Client: The target is a polyketide cyclase from Pseudonocardiaceae: MTIHWPRGLSPEETSLHTRNELVVSTDAEVIWKMLVDARSWPDWYRNARGVELDDAVVLGPGTRFRWTTFNIRVDCIVTFFDPQRELGWTGTAFGTHGHHRWLLTPRSDGTTHVATEETQRGFLPAVAGAWLRPCLLHWHQRWLEGLDLSGSVHP

The starting nanobody is: EVQLVESGGGVVQPGRSLRLSCAASGFTLSDNRLHWVRQAPGKGLEWIGNITSYGRTYYNPSLKSLVTISRDDSTNTLYLQMNSLRAEDTAIYYCAKGGRRRSPYYDLDGFAYWGKGTLVTVSS

Modelled complex:
């Protein structure tokens, strides 16, 4: 088993950890293209808006970007980038600092197992984590479902 | 032909510092964005930081206090200084160059050019 968390942001080092997963009905290349095209997330993920990338068209290694989720503006930098396998970014927002990772595992039938996980630490997850966790689990599942519903549009 | 050759790896004790080098040929460092990345055993590629064509550096927030990227344009060499090394810093370290500017296909494929890497082992 491989652990892909940045120093200080593993589940053991943080007060908030969520994990969602879904077997998505398309291949990893299509899913990858949807994930790295962050400016289009609002087209298929209702909890995303205002995505802005610095000096890039799509997410890549070290790309800085900002977006709004849960009505909170988050500043992010891509810290893990293994095409069609792993995407991860570290984000900072008011009261919280965390890491969000995606793992794509191709299946022999042409589908892809997709896992998305997030850790957070700071004042906000320390005092409101019990409320935040169900919200994150709900919306992150919607994010995964959006990948499944939209995956056939990007050949 | 674009080539990147990393060096300076080896076995070091925890708490020590190490400087890695990346000799570049076939292009000029000051015309390109250059990256350091690493891959620990059994893990994915972790981005450490980059230096832009005009010399500004950006770092992985989890590593920012521990690493420094610099370059010497007269020798066309990129450097990574690492301090306070721990066992978890054991990895193959690569320098890397992105593809041609603003190509979505190159961004989707990650780095267009990178070297064979240099192994750093942090062990007592």
């Amino acid at each position: 088993m491989t652990i892909h968390w940045p120093r200080g942001l593993s589940p053991e080092e943080t007060s908030l950890h969520t994990r969602n997963e879904l077997v998505v009905s398309t291949d990893a290349e299509v899913i990858w293209k949807m994930l790295v095209d962050a400016r289009s997330w609002p087209d298929w993920y209702r909890n995303a808006r205002g995505v802005e990338l610095d000096d890039a068209v799509v997410l890549g290694p070290g790309t800085r970007f900002r977006w709004t989720t849960f009505n909170i503006r988050v500043d992010c930098i891509v810290t893990f980038f293994d095409p069609q396998r792993e995407l991860g970014w570290t984000g900072t927002a008011f009261g919280t600092h965390g890491h969000h990772r995606w793992l794509l595992t191709p299946r022999s039938d042409g589908t892809t197992h997709v896992a998305t996980e997030e850790t957070q630490r700071g004042f906000l997850p320390a005092v409101a984590g019990a409320w935040l966790r169900p919200c994150l689990l709900h919306w992150h599942q919607r994010w995964l479902e959006g990948l499944d519903l939209s995956g056939s549009v990007h050949p | 032909e674009v080539q990147l050759v990393e060096s300076g790896g080896g076995v070091v004790q925890p708490g020590r510092s190490l400087r890695l080098s990346c000799a570049a040929s076939g292009f000029t460092l000051s015309d390109n964005r250059l990256h350091w990345v690493r891959q620990a055993p059994g893990k994915g590629l972790e981005w450490i930081g980059n230096i832009t064509s005009y010399g500004r550096t950006y770092y992985n927030p989890s590593l920012k206090s521990l690493v420094t990227i610099s370059r010497d344009d007269s020798t066309n060499t990129l450097y990574l200084q690492m301090n306070s090394l721990r066992a978890e810093d054991t990895a193959i370290y690569y320098c890397a160059k992105g593809g041609r500017r603003r190509s979505p296909y190159y961004d989707l494929d990650g780095f267009a050019y990178w070297g064979k890497g240099t192994l750093v082992t942090v062990s007592s």

Consultant: The structures and effects discussed here are computed predictions and may not reflect real binding.

Client: With each chain numbered sequentially, binder His35 in CDR1 only grazes target Pro61. Is the His35→Trp mutant predicted to bind worse?

Consultant: Yes, far worse, so the starting design remains our reference. The mutant has no reliable placement on the target, perhaps because the larger ring does not fit.

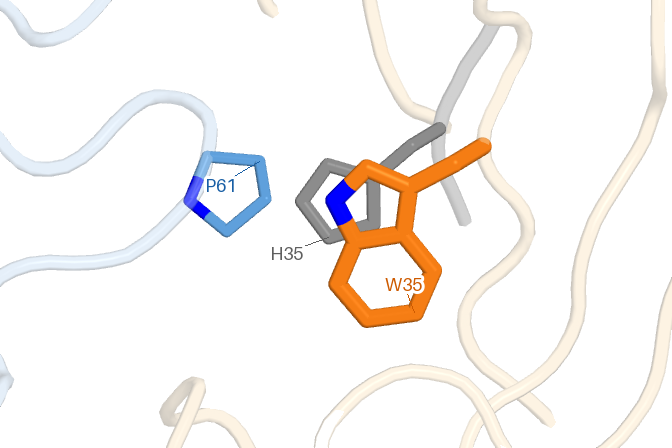
His35→Trp beside target Pro61, with the old side chain gray, the new one orange and the target blue. These views use one predicted model apiece and draw its polar contacts as dashes; the text counts only contacts that most of the models share.

Client: In CDR3, Leu108 has a backbone hydrogen bond to target Trp32 and rests against Lys33 and Val36. Binder Asp107 and Asp109 brush target Phe81 and Pro83, respectively. Is Asp107→Asn/Leu108→Asp/Asp109→Ile expected to be a poorer binder?

Consultant: No, a roughly equivalent one in the predictions, and the reference stays. None of the new residues keeps a steady target contact, so the contacts don't explain this tolerance.

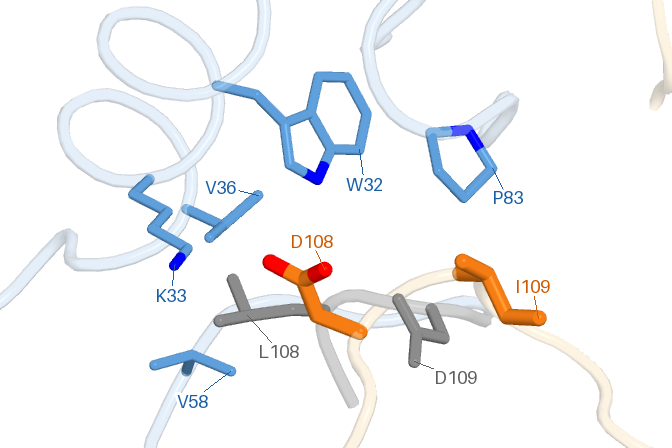
Leu108→Asp/Asp109→Ile with target Trp32, Lys33, Val36, Val58 and Pro83.

Client: Binder Pro104 lies against target Val57 and binder Phe111 against target Pro61, while Asp109 skims target Pro83. Is Pro104→Gly/Asp109→Ser/Phe111→Leu modelled to bind more tightly or more loosely?

Consultant: Neither; it is predicted to bind about as well and is not kept. Gly104 grazes target Val57, Ser109 grazes target Phe81, and Leu111 still covers target Pro61, which may preserve enough nonpolar contact. Binder Leu45 gains contact with target Asp82, while binder Ser62 loses its hydrogen bond to target Arg7.

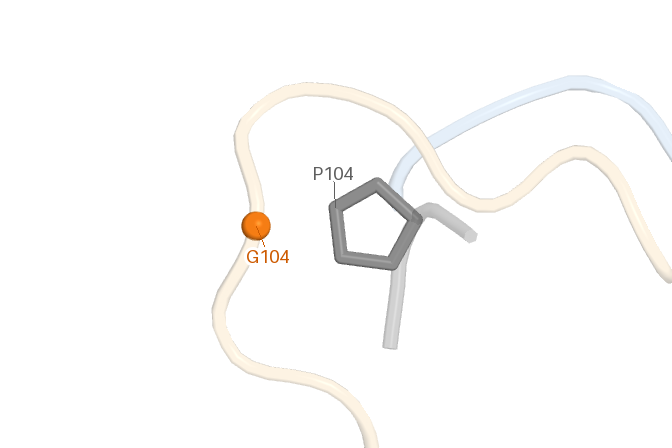
Pro104→Gly, with the old binder overlaid on the new pose and no target residue close enough to show.

Client: What about Asp107→Ser/Leu108→Arg/Phe111→Arg, replacing the residues that meet target Phe81, the Trp32 helix and Pro61? Is predicted binding worse or better?

Consultant: Far worse in the model, with no dependable pose. Long, positive side chains may suit these largely nonpolar spots poorly, especially near target Lys33, but no single mutation can be blamed.

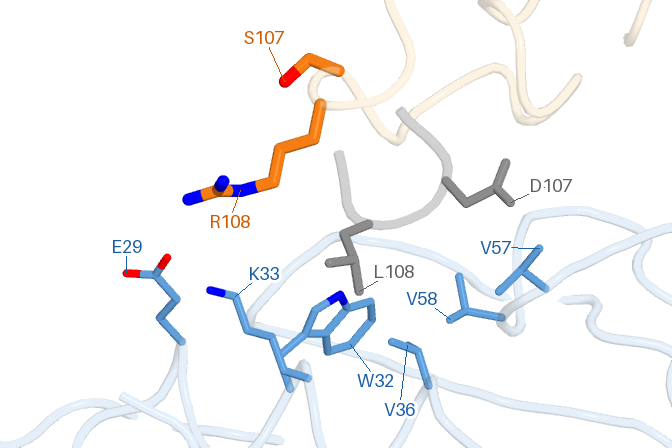
Leu108→Arg/Asp107→Ser laid onto the earlier pose, near target Glu29, Trp32, Lys33 and Val36.

Client: Leu108→Tyr changes only the residue against target Trp32, Lys33 and Val36. Is this mutant expected to bind worse?

Consultant: No, it is predicted to bind better and becomes the reference. Tyr108 keeps those contacts, hydrogen bond included, and also reaches target Val58, so its ring probably fills the site more fully. Binder Arg33 gains a salt bridge to target Asp55, although binder Ser62 and Leu66 let go of target Arg7.

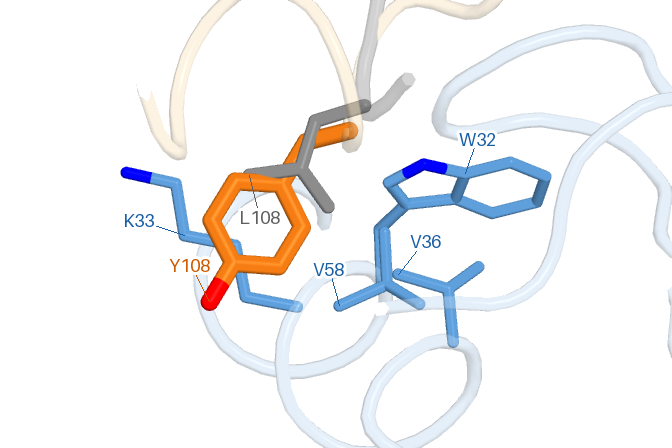
Leu108→Tyr with target Trp32, Lys33, Val36 and Val58.

Client: Binder Tyr105 has no steady contact, Tyr108 occupies that site, and Phe111 covers target Pro61. Is Tyr105→Asn/Tyr108→Ile/Phe111→Ile predicted to be a poorer binder?

Consultant: Yes, a far poorer one by prediction, and it cannot be placed with confidence. Removing three aromatic rings together may cost both packing and CDR3 shape.

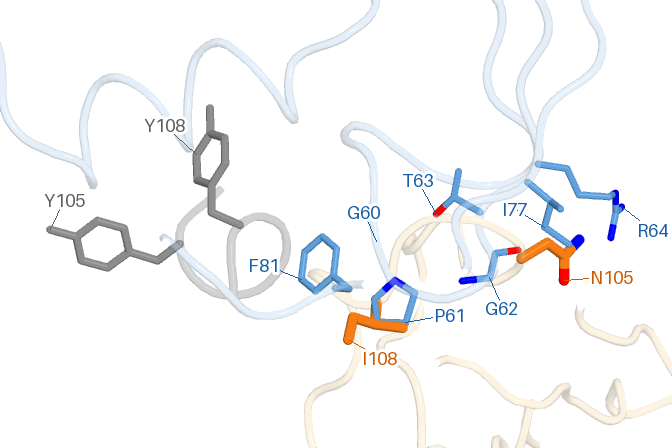
Tyr108→Ile/Tyr105→Asn laid onto the earlier pose, with target Pro61, Arg64, Ile77 and Phe81.

Client: In this reference, binder Arg56 and Pro104 have no steady contact, and Asp107 lightly touches target Val57, Val58, Leu59 and Phe81. Is Arg56→Lys/Pro104→Gly/Asp107→Ser expected to bind more tightly or more loosely?

Consultant: More tightly, the model predicts, and all three mutations enter the reference. Lys56 makes no steady contact, while Gly104 and Ser107 only brush target Val57 and Val58, respectively. Removing a charge beside nonpolar residues may help, but the contacts don't establish a cause.

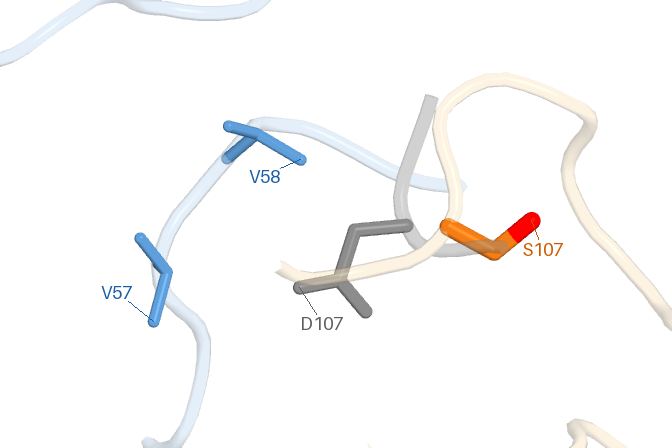
Asp107→Ser beside target Val57 and Val58.

Client: Binder Tyr106 leans on target Val58, which Ser107 grazes, and Phe111 sits on target Pro61. Is computed binding worse or better with Tyr106→Phe/Ser107→Met/Phe111→Met?

Consultant: It is computed to be far worse. Phe106 moves to target Asp55 and Ala56, Met107 has no steady contact, and Met111 stays on target Pro61. Binder Tyr108 shifts to target Pro61 and Phe81, losing Lys33 and the Trp32 hydrogen bond, which suggests an unfavorable rearrangement of CDR3.

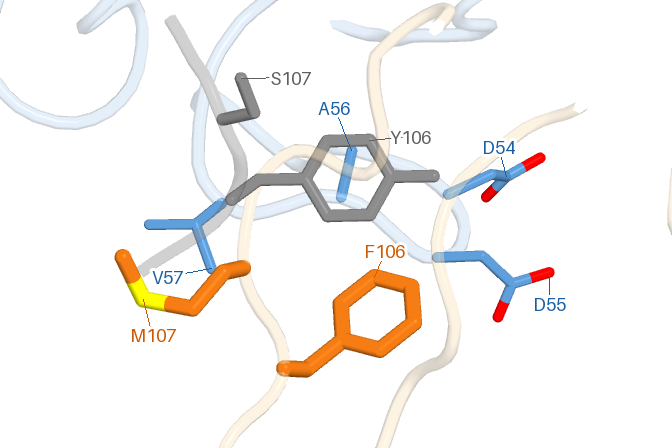
Tyr106→Phe/Ser107→Met near target Asp54, Asp55, Ala56 and Val57, with the old binder overlaid on the new pose.

Client: Binder Ala112 has no steady target contact. Is Ala112→Asp predicted to bind worse?

Consultant: Yes, predicted binding is worse. Asp112 finds no partner either, while binder Leu45 loses its backbone hydrogen bond with target Phe81 and Tyr108 leaves target Val58. The added charge may disturb the interface indirectly.

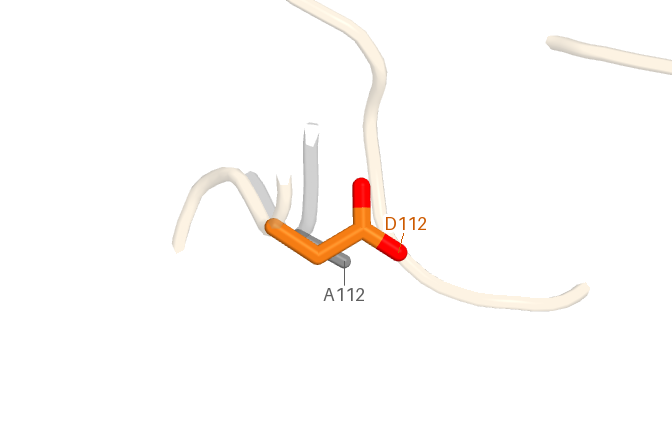
Ala112→Asp, with no target residue close enough to show.

Client: Binder Tyr58 in CDR2 rests on target Arg64, Tyr106 on target Val58, and Tyr108 on both Val58 and the Trp32 helix. Is Tyr58→His/Tyr106→Lys/Tyr108→Phe expected to be a poorer binder?

Consultant: Yes, it is modelled as poorer. His58 loses target Arg64, Lys106 just skims target Val57, and Phe108 only brushes target Val58 and Pro83. Thinner packing probably accounts for it, though each mutation's share is unknown.

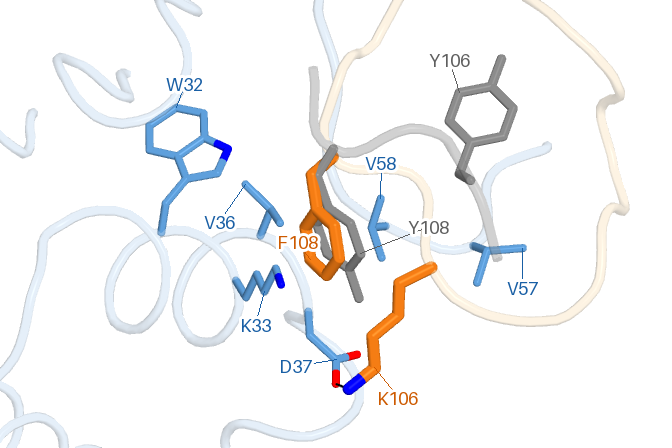
Tyr108→Phe/Tyr106→Lys with target Trp32, Lys33, Val36, Val57 and Val58.

Client: Binder Arg101 and Ser103 lack steady contacts, and Gly104 grazes target Val57. Is Arg101→Asp/Ser103→Gly/Gly104→Tyr predicted to bind more tightly or more loosely?

Consultant: More tightly by prediction, so it becomes the reference. Asp101 has no steady contact, Gly103 brushes target Asp55, and Tyr104 brushes target Asp55 and Ala56. Such light touches hardly explain the gain; a more suitable loop shape is one possibility.

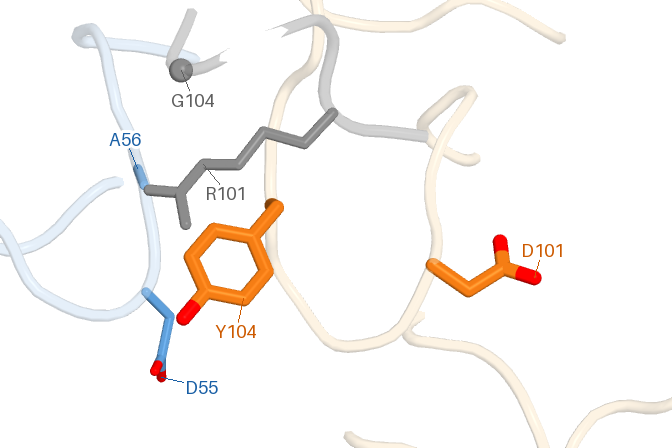
Gly104→Tyr/Arg101→Asp with target Asp55 and Ala56, the old binder overlaid on the new pose.

Client: Besides those light touches from Gly103 and Tyr104, binder Gly110 skims target Pro61 and Phe81. Is modelled binding worse or better with Gly103→Pro/Tyr104→Ala/Gly110→Lys?

Consultant: Far worse, the prediction says, and no trustworthy pose emerges. Glycines allow tight turns and close approaches, so replacing them may distort or crowd the loop, though the lost ring could also matter.

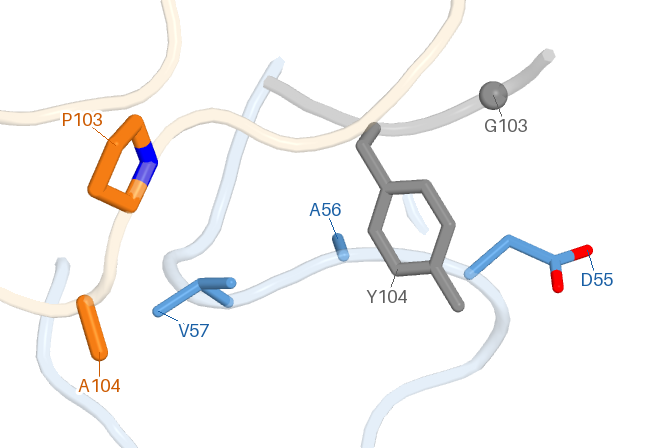
Tyr104→Ala/Gly103→Pro laid onto the earlier pose, near target Asp55, Ala56 and Val57.

Client: Binder Phe111 still covers target Pro61. Is Phe111→Met alone expected to bind worse?

Consultant: Yes, far worse in the model. Met111 also covers target Pro61, so the contacts don't explain it. Leucine was tolerated in an earlier combination, which suggests that shape or flexibility matters here, rather than a strict need for a ring.

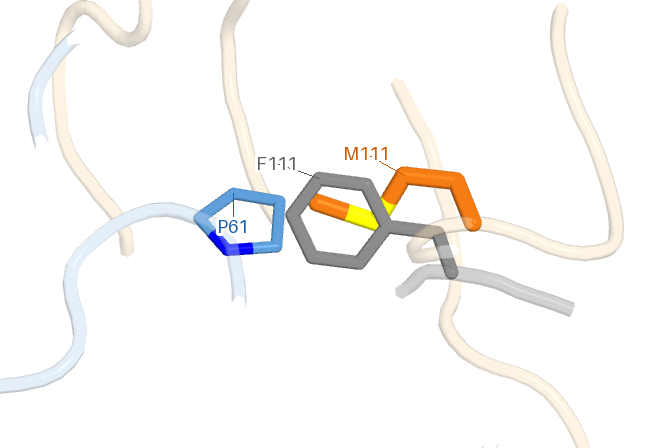
Phe111→Met beside target Pro61.

Client: Binder Tyr105 now lies against target Ala56. Is Tyr105→Leu predicted to be a poorer binder?

Consultant: Yes, it is predicted to be far poorer. Leu105 holds no steady contact, probably because it lacks the reach and flat face that tyrosine offers this target loop.

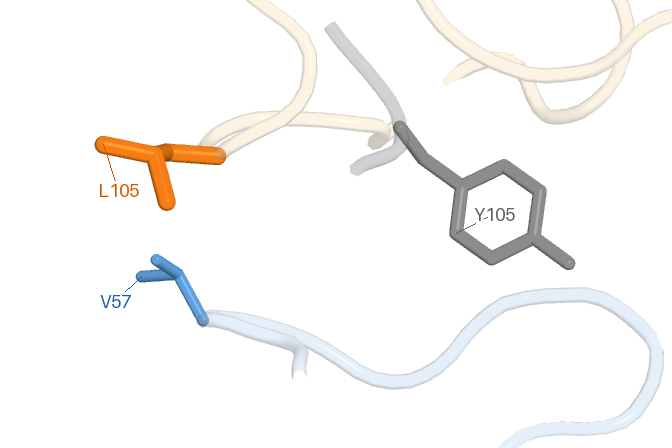
Tyr105→Leu near target Val57, with the old binder overlaid on the new pose.

Client: Binder Tyr108 meets target Trp32, Lys33, Val36 and Val58. Is Tyr108→Ile alone modelled to bind more tightly or more loosely?

Consultant: More loosely, by prediction. Ile108 keeps the backbone hydrogen bond and nestles against target Trp32, Lys33 and Val36, but misses Val58. That supports the idea that tyrosine's advantage is its reach.

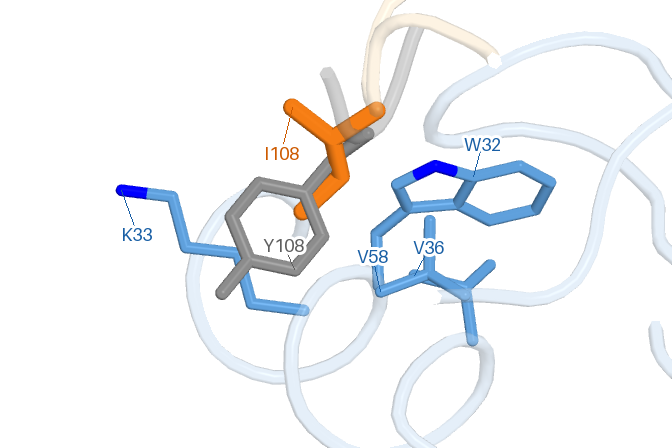
Tyr108→Ile with target Trp32, Lys33, Val36 and Val58.

Client: Binder Ala112 still lacks a steady contact. In the present reference, is predicted binding worse or better with Ala112→Asp?

Consultant: Far worse in the predictions. Asp112 again has no steady contact. Binder His35 gains contact with target Pro61, but Arg33 loses its salt bridge to target Asp55, and Leu45 its hydrogen bond with target Phe81. That bond disappears in both backgrounds, suggesting that aspartate here alters how the binder sits.

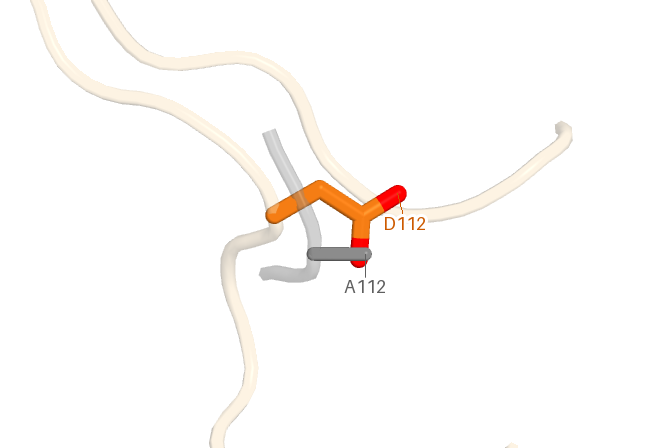
Ala112→Asp in this background, with no target residue near enough to draw.

Client: Binder Tyr58 rests on target Arg64, Tyr104 grazes target Asp55 and Ala56, and Gly110 skims target Pro61 and Phe81. Is Tyr58→Phe/Tyr104→Thr/Gly110→Phe expected to bind worse?

Consultant: Yes, it is expected to bind far worse. Phe110 presses against target Val58, Gly60, Pro61 and Phe81, but Phe58 and Thr104 have no steady contact. The binder also loses the Arg33 salt bridge and the Tyr108 hydrogen bond, so the new packing may come at the expense of more useful interactions.

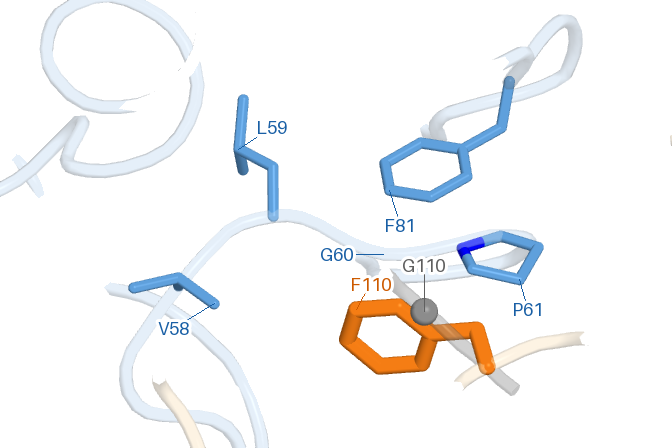
Gly110→Phe with target Val58, Leu59, Gly60, Pro61 and Phe81.

Client: Which design comes out best overall?

Consultant: The one carrying Arg56→Lys/Arg101→Asp/Ser103→Gly/Pro104→Tyr/Asp107→Ser/Leu108→Tyr. It is predicted to bind far better than the starting nanobody, with a confidently modelled interface.

Its sequence is: EVQLVESGGGVVQPGRSLRLSCAASGFTLSDNRLHWVRQAPGKGLEWIGNITSYGKTYYNPSLKSLVTISRDDSTNTLYLQMNSLRAEDTAIYYCAKGGRDRGYYYSYDGFAYWGKGTLVTVSS

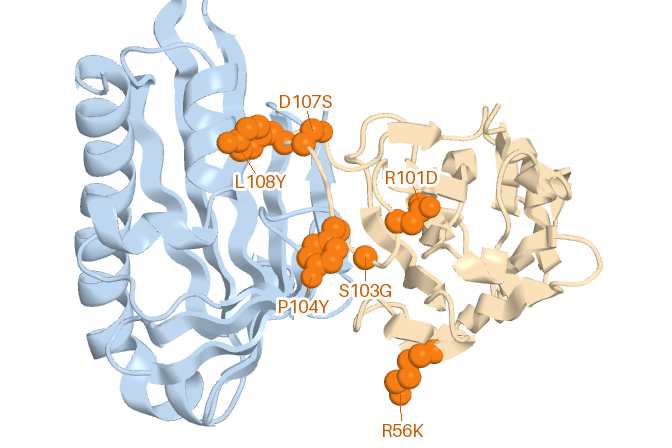
The whole final complex, with the target pale blue, the binder pale orange and the mutated side chains as orange spheres.

Client: What does this target want from a binder?

Consultant: The predictions favor a framework lying along the target's strands. Binder Leu45 and Trp47 form backbone hydrogen bonds with target Phe81 and Thr79, respectively, and the Trp47 ring covers target Pro61 and Ile77. Acidic Glu88 and Asp89 on the binder pair with target Arg7, and basic Arg33 with target Asp55. No mutant tests these positions directly.

In CDR3, the predictions favor tyrosine at 108 to span the target's helix and Val58, tyrosine at 105 against target Ala56, and phenylalanine at 111 over target Pro61. They also favor Tyr58 against target Arg64, along with binder Gly103, Tyr104, Tyr106, Ser107 and Gly110, though that evidence comes only from combined mutations.

They argue against tryptophan at binder position 35, leucine at 105, isoleucine at 108, methionine at 111 and aspartate at 112. Positions 35 and 112 hardly meet the target, yet added bulk at the first or negative charge at the second weakens predicted binding.